# Designing a minibinder against a Methanobrevibacter ferritin/DPS protein

The target is a ferritin/DPS domain-containing protein from Methanobrevibacter sp.

Target sequence: MRISDATYKQMNNLATLCFDANAIFDNLAYNLDYHYYNRIGKIVHLNIAHIMPEWADLITDQMLLLGGRPTRGAIGEYQEDIKDLKDIFYKILETMFNIRKNCSELIETADLNEDDEVRIFGEDFLKLINPFIKQSEEWLNAIEIMSANDLNIHIEEYTNFITK

Starting binder: MSEEERQAQRLLRELSSVANDALDPAGDAAFDLLEGIFYFRFDFRRGLPVEEVRAFVRELLARAGRDPSLADVHAQMEALFQEYLASQ

All structures and outcomes here come from computation, not from measurements of binding.

## 1. Asn20Gln and Arg41Met

In the starting binder, our first reference, Asn20 on helix 1 touches target Lys134 and hydrogen-bonds to Glu137. Binder Arg41, on helix 2, hydrogen-bonds to target Asn141 and pairs with Glu144.

The variant is predicted to be strongly deleterious, with no reliable binding mode. Methionine cannot replace arginine's salt bridge, but the longer amide at 20 could also be responsible.

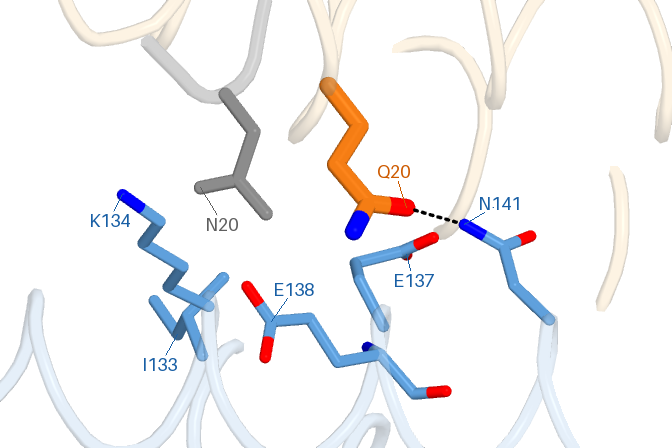
Asn20Gln beside target Lys134 and Glu137, with the old side chain gray, the new one orange and target residues blue. Only one of the repeated predictions is pictured each time, with dashes for its possible hydrogen bonds; only those that persist from model to model count as bonds in the text.

## 2. Gln9Asn and Phe38Tyr

Binder Gln9, on helix 1, rests against target Glu144. Phe38, on the binder's helix 2, lies against target Tyr90, Leu93 and Phe97.

This pair comes out behind in the prediction. Asn9 makes no lasting contact, while Tyr38 keeps its partners and also reaches target Glu137 and Leu140. Either the shorter amide or a hydroxyl in a largely nonpolar patch may be costly.

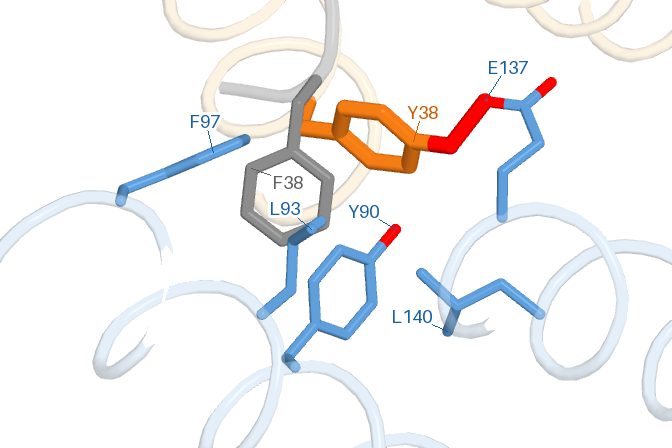
Phe38Tyr with target Tyr90, Leu93, Phe97, Glu137 and Leu140.

## 3. Gln9Arg and Glu14Gln

Binder Gln9 touches target Glu144, whereas Glu14, on the same helix, has no persistent partner.

The variant is predicted to bind better and becomes the reference. Gln14 stays out of contact, and Arg9 sits near target Lys86, another positive charge. Binder Asn20 and Leu23 gain contacts with target Lys134. The substituted residues' own contacts do not explain the gain, though a less negative binder may suit the nearby target glutamates.

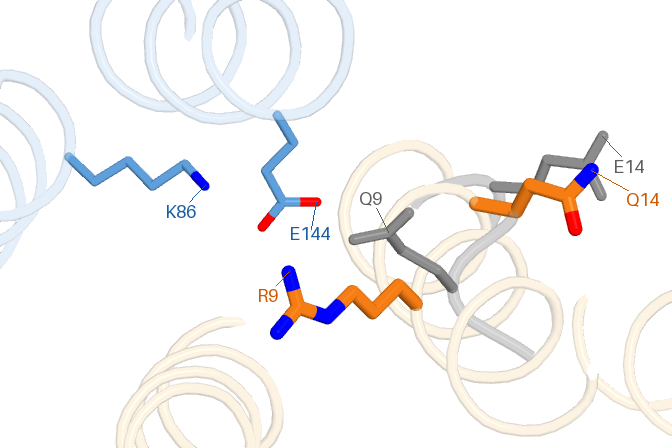
Gln9Arg and Glu14Gln, with target Lys86 and Glu144.

## 4. Arg9Asp

This substitution reverses the charge of binder Arg9, which lies near target Lys86.

It is predicted to impair binding severely, and the binder cannot be placed with confidence. Attraction to Lys86 would suggest the opposite result. Aspartate may instead be repelled by target Glu144, which the original glutamine touched.

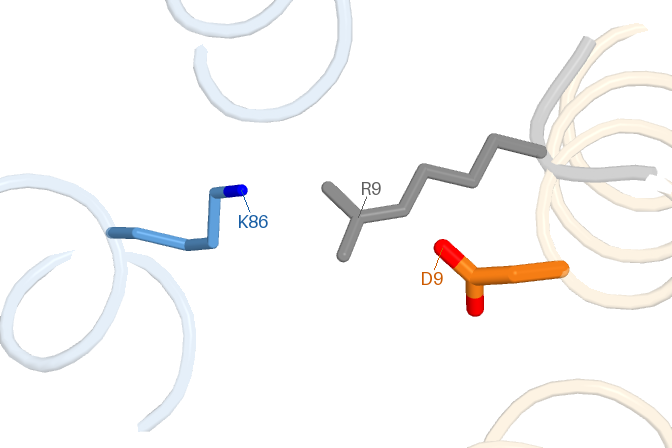
Arg9Asp with target Lys86.

## 5. Ser16His and Arg41Asn

Binder Ser16, on helix 1, hydrogen-bonds to target Glu137. Arg41 of the reference forms salt bridges with target Glu137 and Glu144 and a hydrogen bond with Asn141.

The variant underperforms badly in silico and has no dependable docking arrangement. Histidine may crowd the serine's site, and asparagine lacks arginine's reach and charge. Their effects cannot be separated.

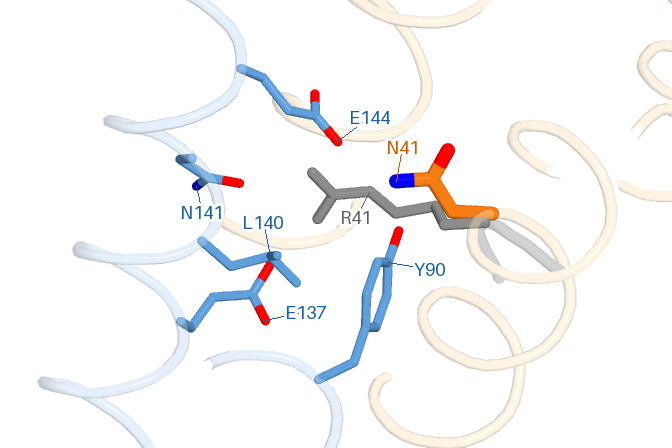
Arg41Asn, with the variant laid onto the reference's pose, near target Glu137, Asn141 and Glu144.

## 6. Ser16Leu and Phe38Met

Binder Ser16 bonds to target Glu137, while Phe38 contacts target Tyr90, Leu93, Glu94 and Phe97.

Predicted binding is far worse, and the model settles on no convincing complex. Leucine brings bulk without a hydrogen-bond donor, and flexible methionine may fit the nonpolar patch less well. Either could account for the loss.

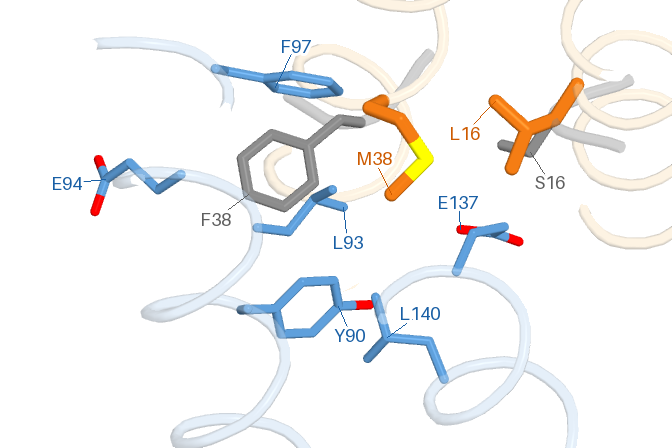
Phe38Met and Ser16Leu, with target Tyr90, Leu93, Phe97 and Glu137.

## 7. Phe31Leu and Arg45Tyr

On the binder's helix 2, Phe31 lies against target Phe97 and Arg100. Binder Arg45 pairs with target Asp84 and Asp87 and touches Lys86 and Tyr90.

The prediction puts this variant far behind. Leu31 keeps both neighbors and adds target Lys101, while Tyr45 hydrogen-bonds to target Glu144 instead of the arginine's partners. The lost salt bridges are a plausible cause, as is the lost aromatic surface at 31.

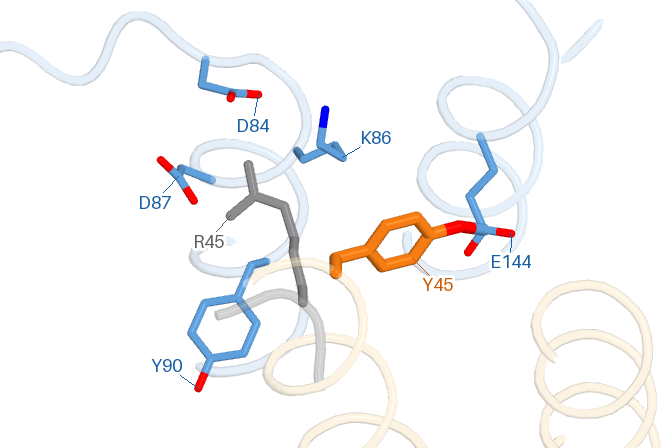
Arg45Tyr with target Asp84, Lys86, Asp87, Tyr90 and Glu144.

## 8. Asn20Trp

Binder Asn20 fits against target Lys134 and Glu137 and hydrogen-bonds to the Lys134 backbone.

Tryptophan is predicted to be highly deleterious, leaving the binder's position uncertain. A side chain that reaches the target's backbone probably has little spare room, and the large indole cannot reproduce a short amide's geometry.

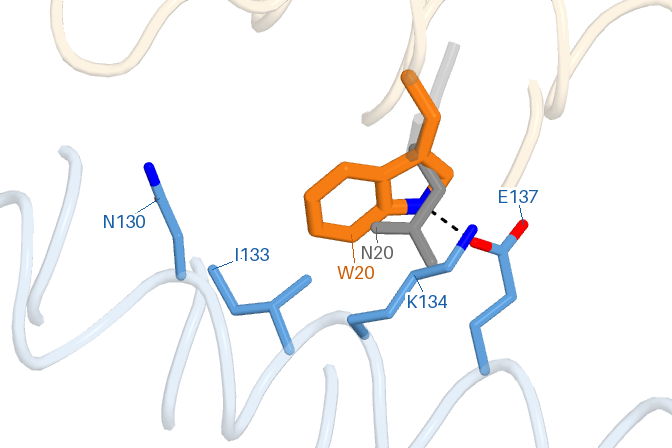
Asn20Trp with target Asn130, Ile133, Lys134 and Glu137.

## 9. Ser16Glu and Phe42Glu

Binder Ser16 hydrogen-bonds to target Glu137, and Phe42, on helix 2, leans on target Tyr90.

In silico, the pair underperforms by a wide margin. The binder docks differently, with Glu16 pairing with target Arg100 and Glu42 bonding to target Asn130. In the original arrangement, both new carboxylates would probably face repulsion, from target Glu137 and Glu94 respectively.

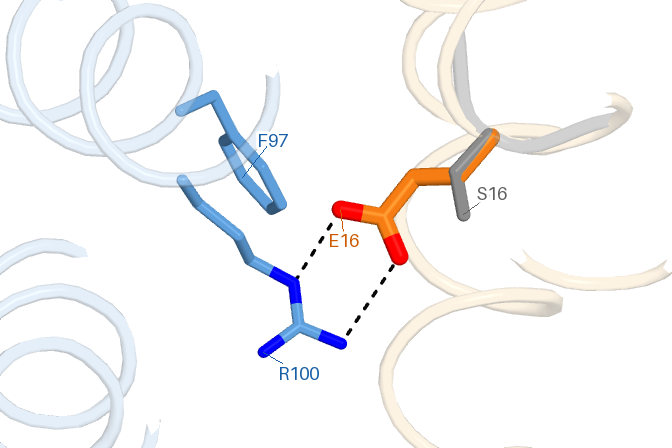
Ser16Glu, with the old binder laid onto the new pose, near target Phe97 and Arg100.

## 10. Pro25Glu and Phe42Arg

Binder Pro25, on helix 1, makes no regular contact with the target, while Phe42 touches target Tyr90.

These substitutions are predicted to be beneficial, and both carry forward. Arg42 still lies along Tyr90 and adds a salt bridge to target Glu94, which binder Tyr39 now also hydrogen-bonds. Binder Asn20 loses its backbone bond and Arg46 its salt bridge. Arginine's combination of packing and charge likely helps, although Glu25, still out of contact, could act through the binder's fold.

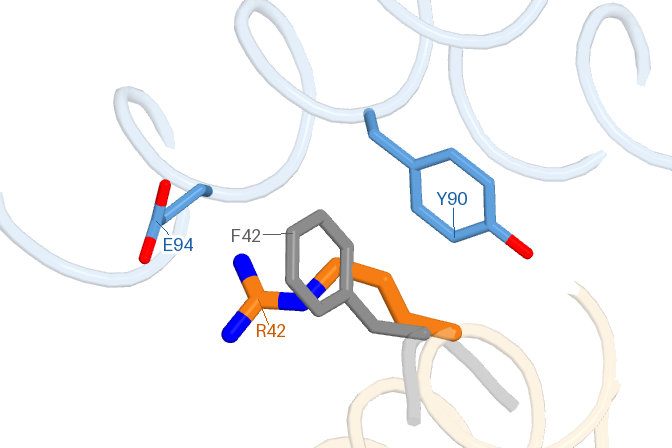
Phe42Arg with target Tyr90 and Glu94.

## 11. Arg13His and Asn20Gln

Binder Arg13, on helix 1, touches target Asn141 and forms a salt bridge with Glu144. Binder Asn20 sits against target Lys134 and Glu137.

The variant is predicted to bind much worse. His13 hydrogen-bonds to Asn141 but loses Glu144. Gln20 keeps both neighbors, while binder Leu23 slips off target Ile133. The missing salt bridge may matter, but Asn20Gln appears in two poor variants and remains suspect too.

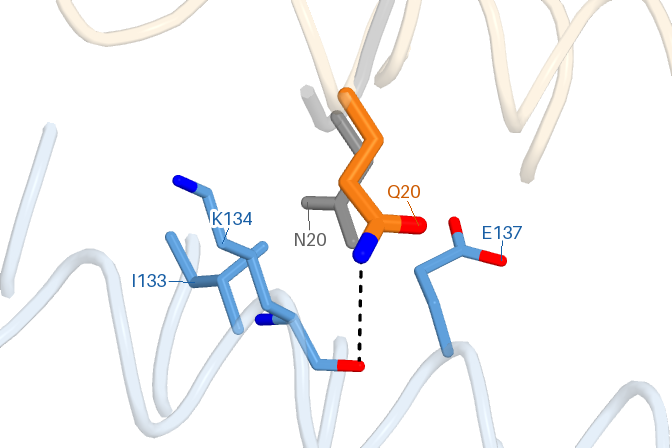
Asn20Gln with target Ile133, Lys134 and Glu137.

## 12. Asp24Ser and Arg42Ile

Binder Asp24, on helix 1, hydrogen-bonds to target Asn130 and pairs with Lys134. Binder Arg42 engages target Tyr90 and Glu94.

Together the substitutions are predicted to impair binding. Ser24 only grazes its neighbors, and Ile42 retains Tyr90 alone. Each removes a salt bridge, which probably explains the decline without revealing which matters more.

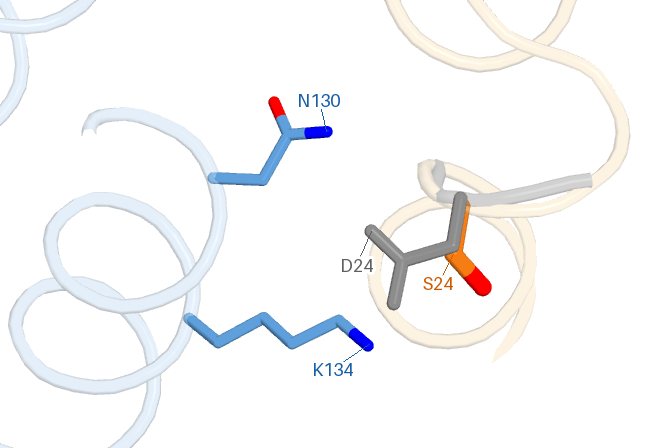
Asp24Ser with target Asn130 and Lys134.

## 13. Asp28Tyr and Phe38Val

Binder Asp28, on helix 2, pairs with target Arg100 and hydrogen-bonds to Ser104. Binder Phe38 covers target Tyr90, Leu93, Glu94 and Phe97.

The variant is predicted to be roughly neutral, so the reference stands. Tyr28 merely rests on Ser104, and Val38 keeps the three hydrophobic partners. Binder Asn20 regains its backbone bond, while Tyr39 loses its bond to target Glu94. Neither the salt bridge nor the ring appears indispensable, although gains and losses may cancel.

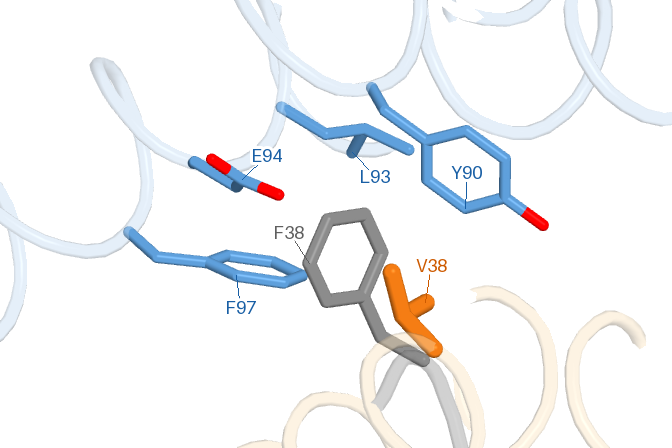
Phe38Val with target Tyr90, Leu93, Glu94 and Phe97.

## 14. Phe38Tyr

Here a hydroxyl is added to binder Phe38, which contacts target Tyr90, Leu93, Glu94 and Phe97, with no accompanying substitution.

Tyrosine comes out behind in the prediction. It keeps those contacts and hydrogen-bonds to target Glu94 and the Tyr90 backbone, but binder Tyr39 loses its own Glu94 bond. The new bonds may not repay the cost of removing the hydroxyl from water, which would also fit variant 2.

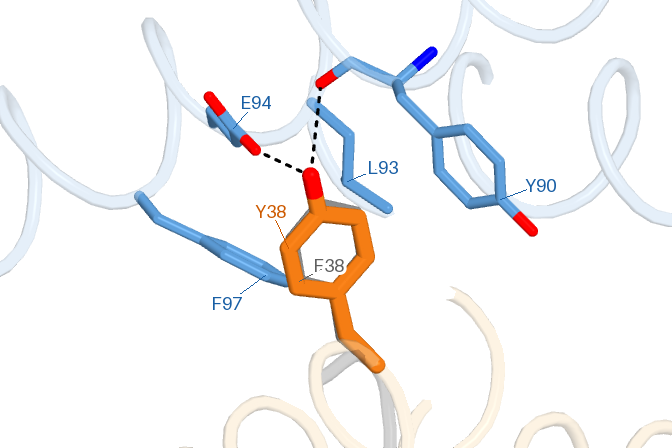
Phe38Tyr with target Tyr90, Leu93, Glu94 and Phe97.

## 15. Met77Leu

Binder Met77 lies on helix 4 and has no sustained contact with the target.

Leucine is predicted to improve binding, making this variant the reference. It also stays clear of the target, but the backbone of binder Ser17 now bonds to target Glu137, and Asn20 bonds to the target Lys134 backbone. Binder Arg41 loses its Glu137 salt bridge. The effect is presumably indirect, perhaps through packing among the binder's helices.

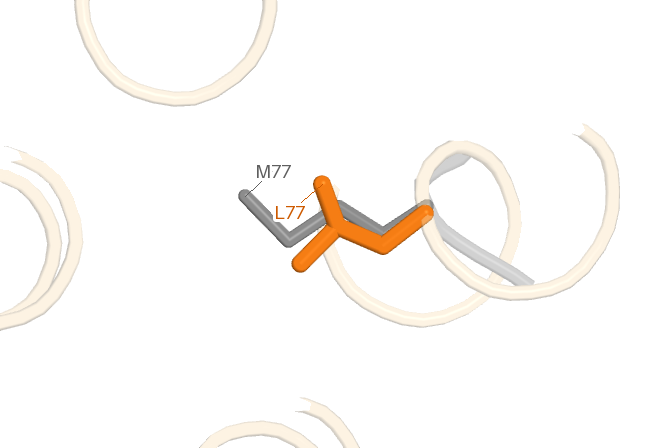
Met77Leu, with no target residue close enough to be drawn.

## 16. Asp28Glu

This substitution lengthens binder Asp28, the partner of target Arg100 and Ser104, by one methylene.

The variant underperforms in silico. Glu28 keeps both the salt bridge and the hydrogen bond, so the contacts do not explain the loss. Holding a more flexible side chain in place may cost more.

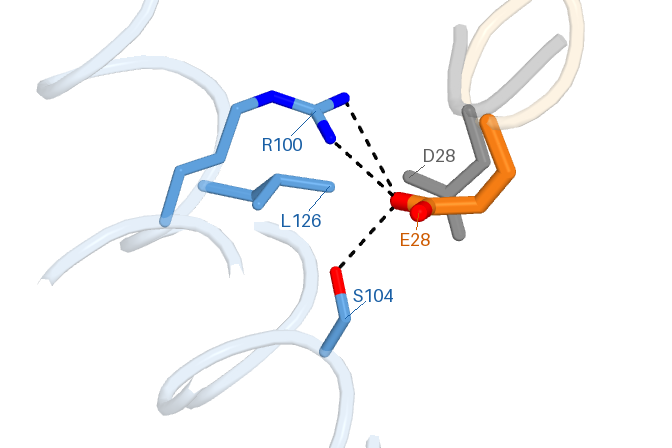
Asp28Glu with target Arg100, Ser104 and Leu126.

## The best design and what the target favors

Variant 15 is the best overall, carrying Gln9Arg, Glu14Gln, Pro25Glu, Phe42Arg and Met77Leu. It is predicted to bind far better than the starting binder, with a confidently modelled interface.

Final binder: MSEEERQARRLLRQLSSVANDALDEAGDAAFDLLEGIFYFRRDFRRGLPVEEVRAFVRELLARAGRDPSLADVHAQLEALFQEYLASQ

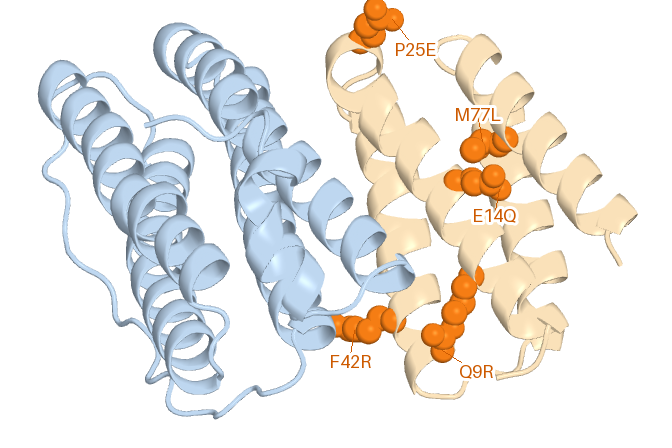
The final complex, with the target pale blue, the binder pale orange and side chains that differ from the start as orange spheres.

The predictions favor a nonpolar center, with binder Leu23 against target Ile133, and binder Phe31, Leu34 and Phe38 around target Phe97. Position 38 prefers phenylalanine to tyrosine, though valine is tolerated alongside Asp28Tyr.

Around this center, they favor complementary charges. Binder Arg13 and Arg41 meet target Glu144, and binder Arg42 meets target Glu94 while covering Tyr90, which Arg45 also touches. Binder Asp24, Asp28 and Glu35 pair with target Lys134, Arg100 and Lys101, respectively. Near target Glu137, small polar residues are preferred: serine at binder position 16 and asparagine at 20. Much of this evidence comes from paired substitutions, so individual contributions remain uncertain.

Single substitutions give the clearest predicted warnings: avoid aspartate at binder position 9, tryptophan at 20, glutamate at 28 and tyrosine at 38. Away from the interface, the predictions favor leucine over methionine at 77, so residues that never touch the target deserve attention too.